Designing an antibody against a DUF3617 family protein

Target, a DUF3617 family protein from Methylobacteriaceae: MLSSHGYSATITSLTGADTNSASMTGRVTREDAKEECERNSSNGEGLKPKALRACVEGTMKVEVGKSYGATADCAARSINASFGGRFMVQSDGAGSVRILDSKRQDLGGSTASGAPSIEDQFGKLCPATFERLKRKRT

Starting antibody Fv, numbered sequentially along each chain: VH: QVQLQESGPGLVKPSETLSLTCAVSGYEDSGIYTFGWIRQPPGKGLEWIGSIRRNGSTNYNPSLKSRVTISVDTSKNQFSLKLSSVTAADTAVYYCAGYRLFSPMPANWGQGTLVTVSS VL: QSVLTQPPSVSAAPGQKVTISCSGSSSNYENAPISWYQQLPGTAPKRLIYDNNKRPSGIPDRFSGSKSGTSATLGITGLQTGDEADYYCGTFDVRFPVVFGGGTKLEIK

Predicted starting complex, target first:
């Protein structure tokens, strides 16, 4: 997911997938804003139409003109994520990956750590590399 | 237009649970859909405690996570903080705050309420 | 302790300009937006700057922000005695989704 806080943004370009110069850019669309407004406001009742429009308009006012981007060196298994900086991606030996920060500390799997978003970005930039890492067993 | 107001006991005994409520008004047209708790010990800096989205999703400061519960009651437009097993180190002004969607940082703050942990 | 480093204090005369720095200790802050908050004595923090350099409605243009890499700067021009306050930078960290600097006390002399 491309955003400054792990929210979804629509990819508008992706080049060099699975190379040492993989790159993607994206932006928050009105559809992205509507999805997040609905997800973050629901507890079974949803937003009333006026409140939903206000959430979307307020979001787009801030997000218009912003571009989000991420880059990767897929051979080196490194990513400069759309938020939080640079990370390394390794096989966890059990069908998934782990995300290491610049101090080589595992972020863990929680959404609060940002690891799921970074993993998703790497999988888009380096799809073949990502599947190879997931297939490794130890 | 969003207004946030903390309430709860100002004095809590050691080992007990600190419990605060944040009443929210004016949020419908504001774009504020995530709410958080931040604290500030007297004379010290700001420390983020955690946040909750209206849908109930929570994020907690890892250093406090084992003692923190944040919950939401959307029928009352209220959010709450419970911090268990308090010590004197938990004495602080506690703020509730609101965040815009897609923004990682507080936009609006309540006035704060001092909570003292003392025997 | 904060991973965002600010000077403990700065001072300047009325009418002058001051800058307050905020330096991140990790490459994790390269793409993270910086916000700035003013805390007047005895009051709650107030947001001055978001997204590195944008002002919320009602914040005068004598407050400005910039960011380069993991370092950010708050600029205040035309200093007034009412600007005497603590100033905090803030951003997010992958381990602590909301992080504040240690704060800078601005003294107007």
């Amino acid at each position: 997911m491309l955003s400054s806080h792990g929210y979804s943004a629509t990819i508008t370009s992706l080049t060099g997938a699975d190379t040492n110069s993989a790159s993607m850019t994206g932006r928050v669309t009105r559809e992205d804003a509507k999805e997040e407004c609905e997800r973050n406001s629901s507890n079974g009742e949803g937003l009333k139409p006026k409140a939903l429009r206000a959430c979307v308009e307020g979001t787009m006012k801030v997000e218009v003109g912003k571009s989000y981007g991420a880059t990767a060196d897929c051979a080196a298994r490194s990513i400069n994520a759309s938020f939080g900086g640079r990370f390394m991606v390794q096989s966890d030996g059990a069908g998934s990956v782990r995300i290491l920060d610049s101090k080589r500390q595992d972020l863990g799997g929680s959404t609060a750590s940002g690891a799921p978003s970074i993993e998703d970005q790497f999988g888009k930039l380096c799809p073949a590399t990502f599947e190879r890492l997931k297939r490794k067993r130890t | 237009q969003v207004q946030l107001q903390e309430s709860g006991p100002g004095l809590v005994k050691p080992s007990e649970t600190l419990s605060l409520t944040c009443a929210v008004s004016g949020y419908e047209d504001s774009g504020i859909y995530t709410f958080g708790w931040i604290r500030q010990p007297p004379g010290k800096g700001l420390e983020w405690i955690g946040s909750i989205r209206r849908n109930g999703s929570t994020n907690y400061n890892p250093s406090l996570k084992s003692r923190v519960t944040i919950s939401v009651d959307t029928s009352k437009n209220q959010f709450s903080l419970k911090l268990s097993s308090v010590t004197a180190a938990d004495t602080a002004v506690y703020y509730c705050a609101g965040y815009r969607l897609f923004s990682p940082m507080p936009a609006n703050w309540g006035q704060g309420t001092l909570v003292t942990v003392s025997s | 302790q904060s991973v965002l480093t600010q000077p403990p204090s700065v001072s300047a005369a009325p009418g002058q300009k001051v800058t307050i720095s905020c330096s991140g200790s990790s490459s994790n802050y390269e793409n993270a937006p910086i916000s700035w908050y003013q805390q007047l004595p005895g009051t709650a923090p107030k947001r001055l700057i978001y997204d590195n350099n944008k002002r919320p409605s009602g914040i005068p243009d004598r407050f400005s922000g910039s960011k380069s890499g993991t370092s950010a700067t708050l600029g205040i021009t035309g200093l007034q005695t009412g600007d005497e306050a603590d100033y905090y930078c803030g951003t997010f960290d992958v381990r602590f989704p909301v992080v504040f600097g240690g704060g800078t006390k601005l003294e107007i002399k």

All structures and outcomes here are computed predictions, not laboratory measurements.

Q: What does heavy D29F/R53H/F102E do?

A: Computed binding drops sharply. In the starting baseline, heavy F102 nestles among target Y7, V28, A33, E36, T59 and E63, heavy R53 hydrogen-bonds to target Y7 and N40, and heavy D29 is peripheral. The variant cannot be placed reliably. Swapping a ring for a glutamate beside two acids plausibly hurts, though no mutation is isolated.

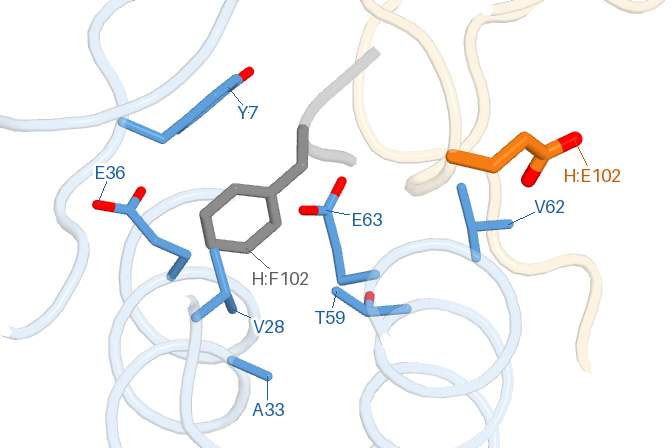
Heavy F102E on the baseline pose near target Y7, E36 and E63, with the old side chain gray, the new orange and the target's residues blue. Throughout, dashed lines are the polar contacts of just the one model drawn; the discussion ignores those that don't recur across predictions.

Q: How does light P33S/F92L/V94H fare?

A: It comes out behind in the prediction. Originally, light P33 and F92 rest against target S4, F92 also meets target F83, and light V94 contacts target F87 and L107. The new pose is uncertain, but a smaller residue at 92 and a polar one at 94 may suit this hydrophobic patch less well.

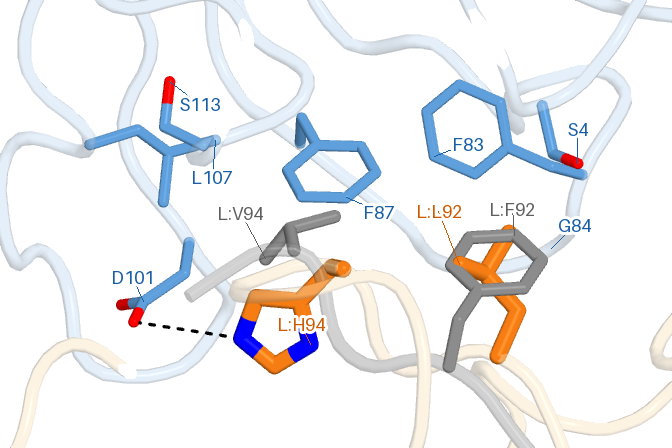
Light V94H/F92L with target F83, F87 and L107.

Q: What about light P33L?

A: The predicted effect is positive, making this the baseline. This CDR-L1 position gives up target S4 and only grazes target K66. Nearby, light N28 gains a hydrogen bond to the target R86 backbone, while light N31 loses target A81 and S82. The benefit may come from the loop resettling.

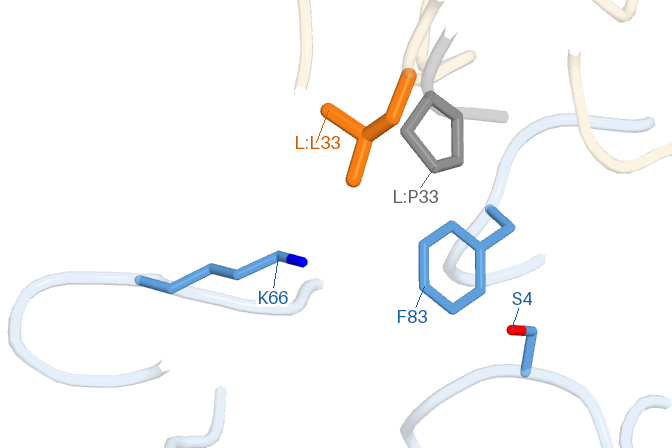
Light P33L with target S4, K66 and F83.

Q: What follows from heavy T34L/L101W with light F92H?

A: It is computed to be strongly unfavorable. In the baseline, heavy L101 fits against target Y7, E36, C37 and N40, light F92 covers target S4, H5 and F83, and heavy T34 brushes target Y7. Tryptophan may be too bulky and histidine too polar, but no dependable pose shows this.

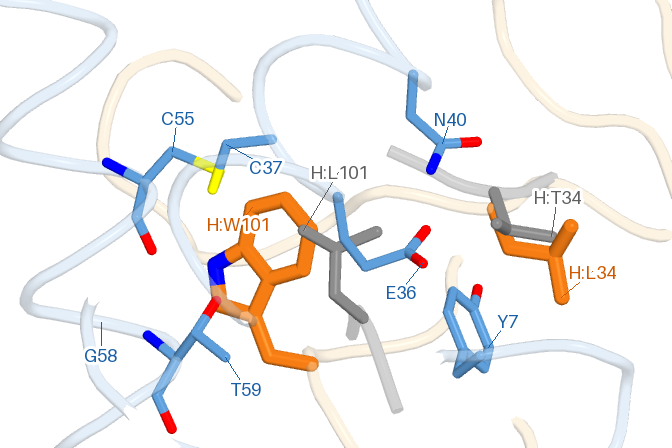
Heavy L101W/T34L on the baseline pose, with target Y7, C37 and N40.

Q: And heavy N59Y with light V94A/P97G?

A: Computed binding goes up, and all three join the baseline. Heavy 59, in CDR-H2, trades target A112 for H5 and T111, hydrogen-bonding to the H5 backbone. In CDR-L3, light A94 keeps target F87, adds F83 and bonds backbone to backbone with target G114. Light G97 bonds likewise with target A112, whereas proline had no lasting contact. Smaller residues probably let the backbones approach, though the tyrosine may contribute too.

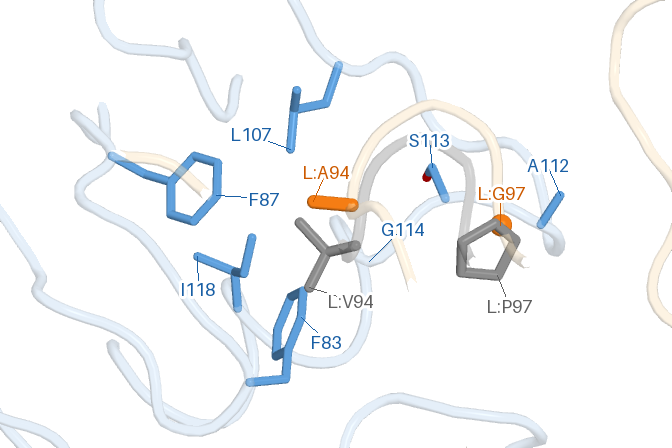
Light V94A/P97G with target F83, F87, A112 and G114.

Q: What happens with heavy Y33F/R54S and light G97A?

A: The design falls far behind in the prediction. Beforehand, heavy Y33 lies against target N40 and C55, heavy R54 bonds to the target N40 backbone, and light G97 bonds to target A112. With no trustworthy pose, the lost hydroxyl, shortened side chain and added methyl all remain suspects.

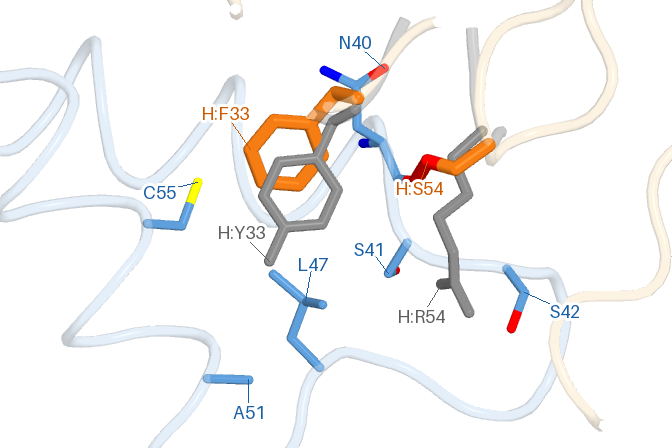
Heavy Y33F/R54S with target N40, S41 and C55.

Q: How about heavy Y33N/R53S with light N28V?

A: The predicted effect is strongly negative. Serine cannot reproduce the salt bridge from heavy R53 to target E36, and heavy 33 loses the ring that met target N40 and C55. Valine might also distort the backbone pairing of light 28 with target G85. The new contacts are unresolved.

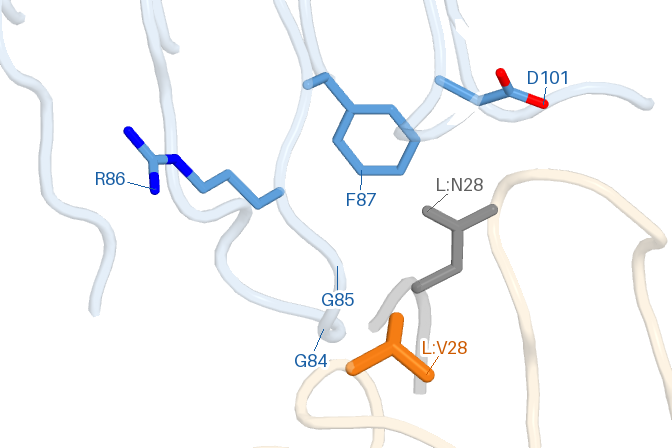
Light N28V with target G84, G85 and R86.

Q: What comes of heavy Y59N/R100Y with light A94V?

A: Computed binding goes down steeply. Two mutations reverse earlier changes, removing the tyrosine bonded to target H5 and restoring bulk beside target G114. The third replaces heavy R100, which leans on target V62. No clear pose emerges to separate their effects.

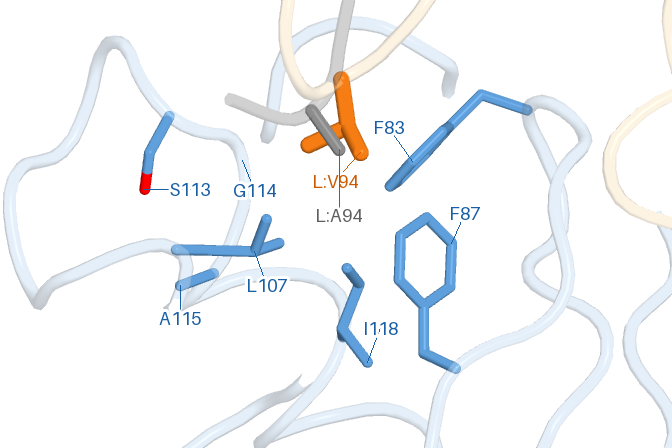
Light A94V with target F83, F87 and G114.

Q: What does heavy F102P with light S27T/A32P do?

A: It comes out far behind in the prediction. Light S27 and A32 only skim target residues 83 to 86, whereas heavy F102 is extensively packed. The variant's placement is uncertain, but losing that ring and constraining CDR-H3 is a likely cause.

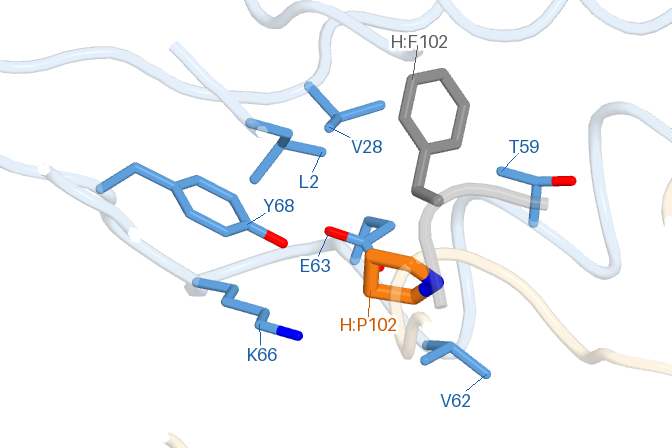
Heavy F102P on the baseline pose, with target V28, T59 and E63.

Q: And heavy Y99A with light N28P/F96Y?

A: This is computed to be very unfavorable. In the baseline, heavy Y99 contacts target H5, light N28 pairs with the target G85 backbone, and light F96 grazes target A112. Proline lacks an amide hydrogen and could disrupt that pairing, while alanine removes a ring. No reliable pose confirms either explanation.

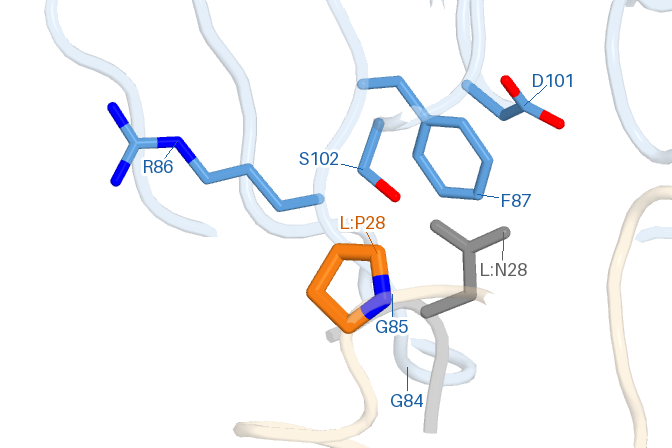
Light N28P with target G84, G85 and R86.

Q: How does heavy Y60R/R100G with light S27P fare?

A: Predicted binding falls a long way. Glycine at heavy 100 loses target V62, while heavy 60 and light 27 remain marginal contacts. Heavy Y59 also loses its bond to target H5, and heavy F102 its contact with target D32, so some damage may be indirect.

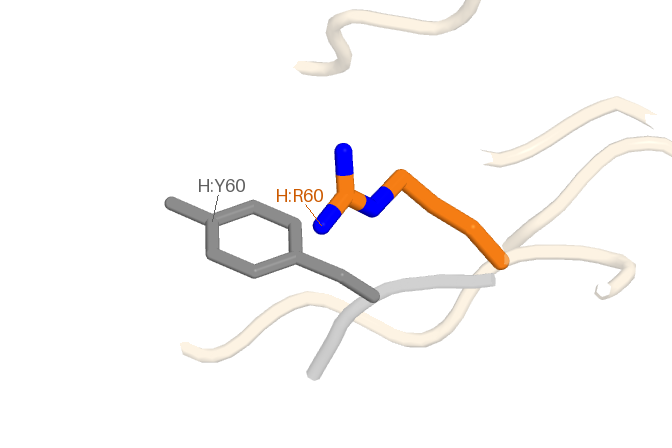
Heavy Y60R, with no target residue near enough to draw.

Q: What about heavy T34I?

A: Computed binding is essentially unchanged, and the baseline stays. Threonine contacts target H5 and hydrogen-bonds to target Y7, while isoleucine merely brushes target Y7 and N40. That hydrogen bond appears dispensable.

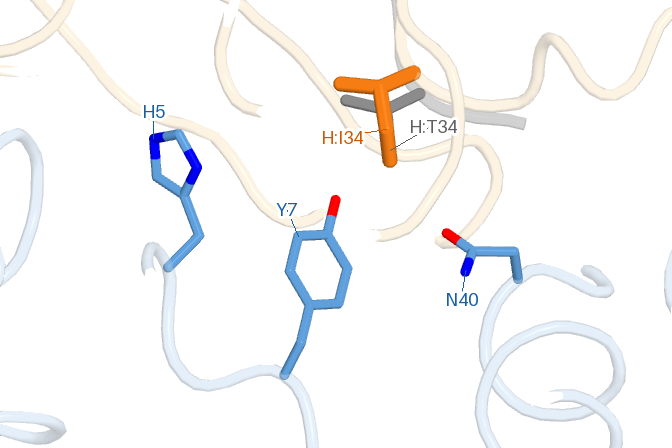
Heavy T34I with target H5, Y7 and N40.

Q: What follows from heavy I32N/R54Q/A107V?

A: It comes out ahead in the prediction and becomes the baseline. Heavy 32, previously unengaged, takes over target C55 from heavy Y33. Where heavy R54 bonded to the target N40 backbone, Q54 bonds to N40 through its own backbone and reaches target S42. The backbones of heavy G31 and Y33 also gain bonds to target N40, while heavy 107 still has no lasting contact. This polar network may explain the gain, but no single mutation can be credited.

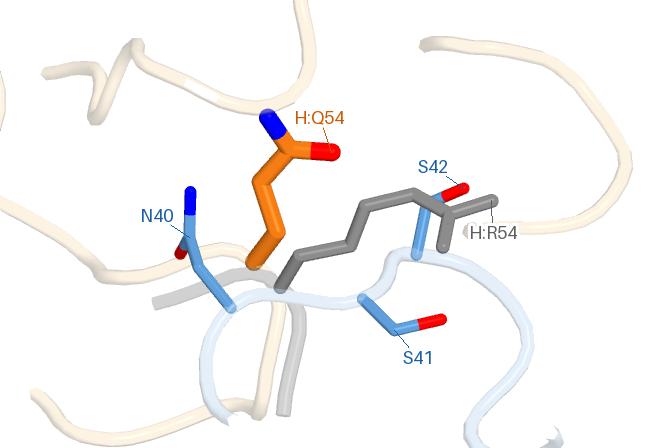
Heavy R54Q with target N40, S41 and S42.

Q: What does heavy L101D do?

A: The predicted effect is heavily negative. Leucine sat against target Y7, E36, C37 and N40. In a shifted pose, aspartate instead meets target V62 and forms a salt bridge with target K66, and heavy Y33 and Q54 lose their bonds to target N40. The new charge pair apparently cannot repay the lost packing and hydrogen bonds.

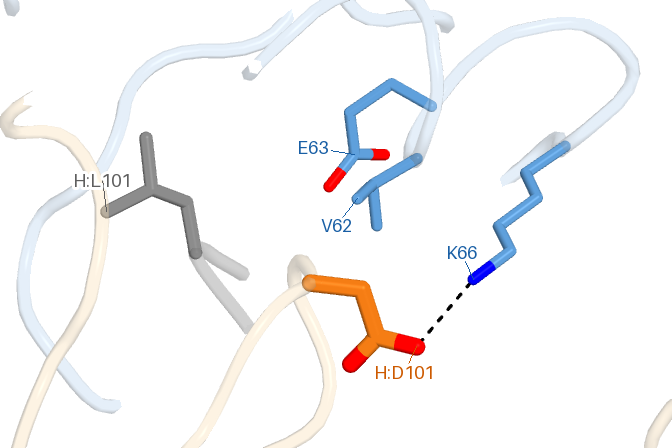
Heavy L101D, the old binder laid onto the new pose, with target V62, E63 and K66.

The best design carries heavy I32N/R54Q/N59Y/A107V and light P33L/V94A/P97G, and its predicted binding is far ahead of the start.

Final sequence: VH: QVQLQESGPGLVKPSETLSLTCAVSGYEDSGNYTFGWIRQPPGKGLEWIGSIRQNGSTYYNPSLKSRVTISVDTSKNQFSLKLSSVTAADTAVYYCAGYRLFSPMPVNWGQGTLVTVSS VL: QSVLTQPPSVSAAPGQKVTISCSGSSSNYENALISWYQQLPGTAPKRLIYDNNKRPSGIPDRFSGSKSGTSATLGITGLQTGDEADYYCGTFDARFGVVFGGGTKLEIK

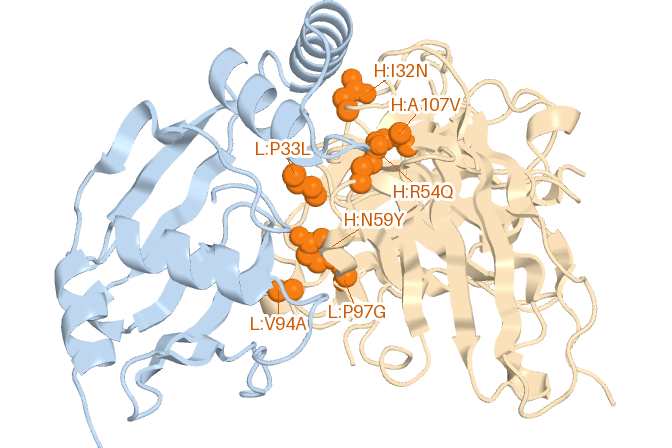
The final complex, target pale blue and binder pale orange, with mutated side chains as orange spheres.

The predictions favor hydrophobic anchors in CDR-H3: leucine at heavy 101 and phenylalanine at 102, against target Y7 and the neighboring helices. Around them, they favor arginine at heavy 53 for target E36, tyrosine at heavy 59 for target H5, and neutral amides at heavy 32 and 54, with backbone bonds surrounding target N40. On the light chain, they favor leucine at 33, phenylalanine at 92 against target F83, and small residues at 94 and 97 near target residues 112 to 114.

They argue most directly against aspartate at heavy 101. Less certainly, because those mutations came in groups, they discourage replacing heavy R53, R100 or F102, or light N28 or F92.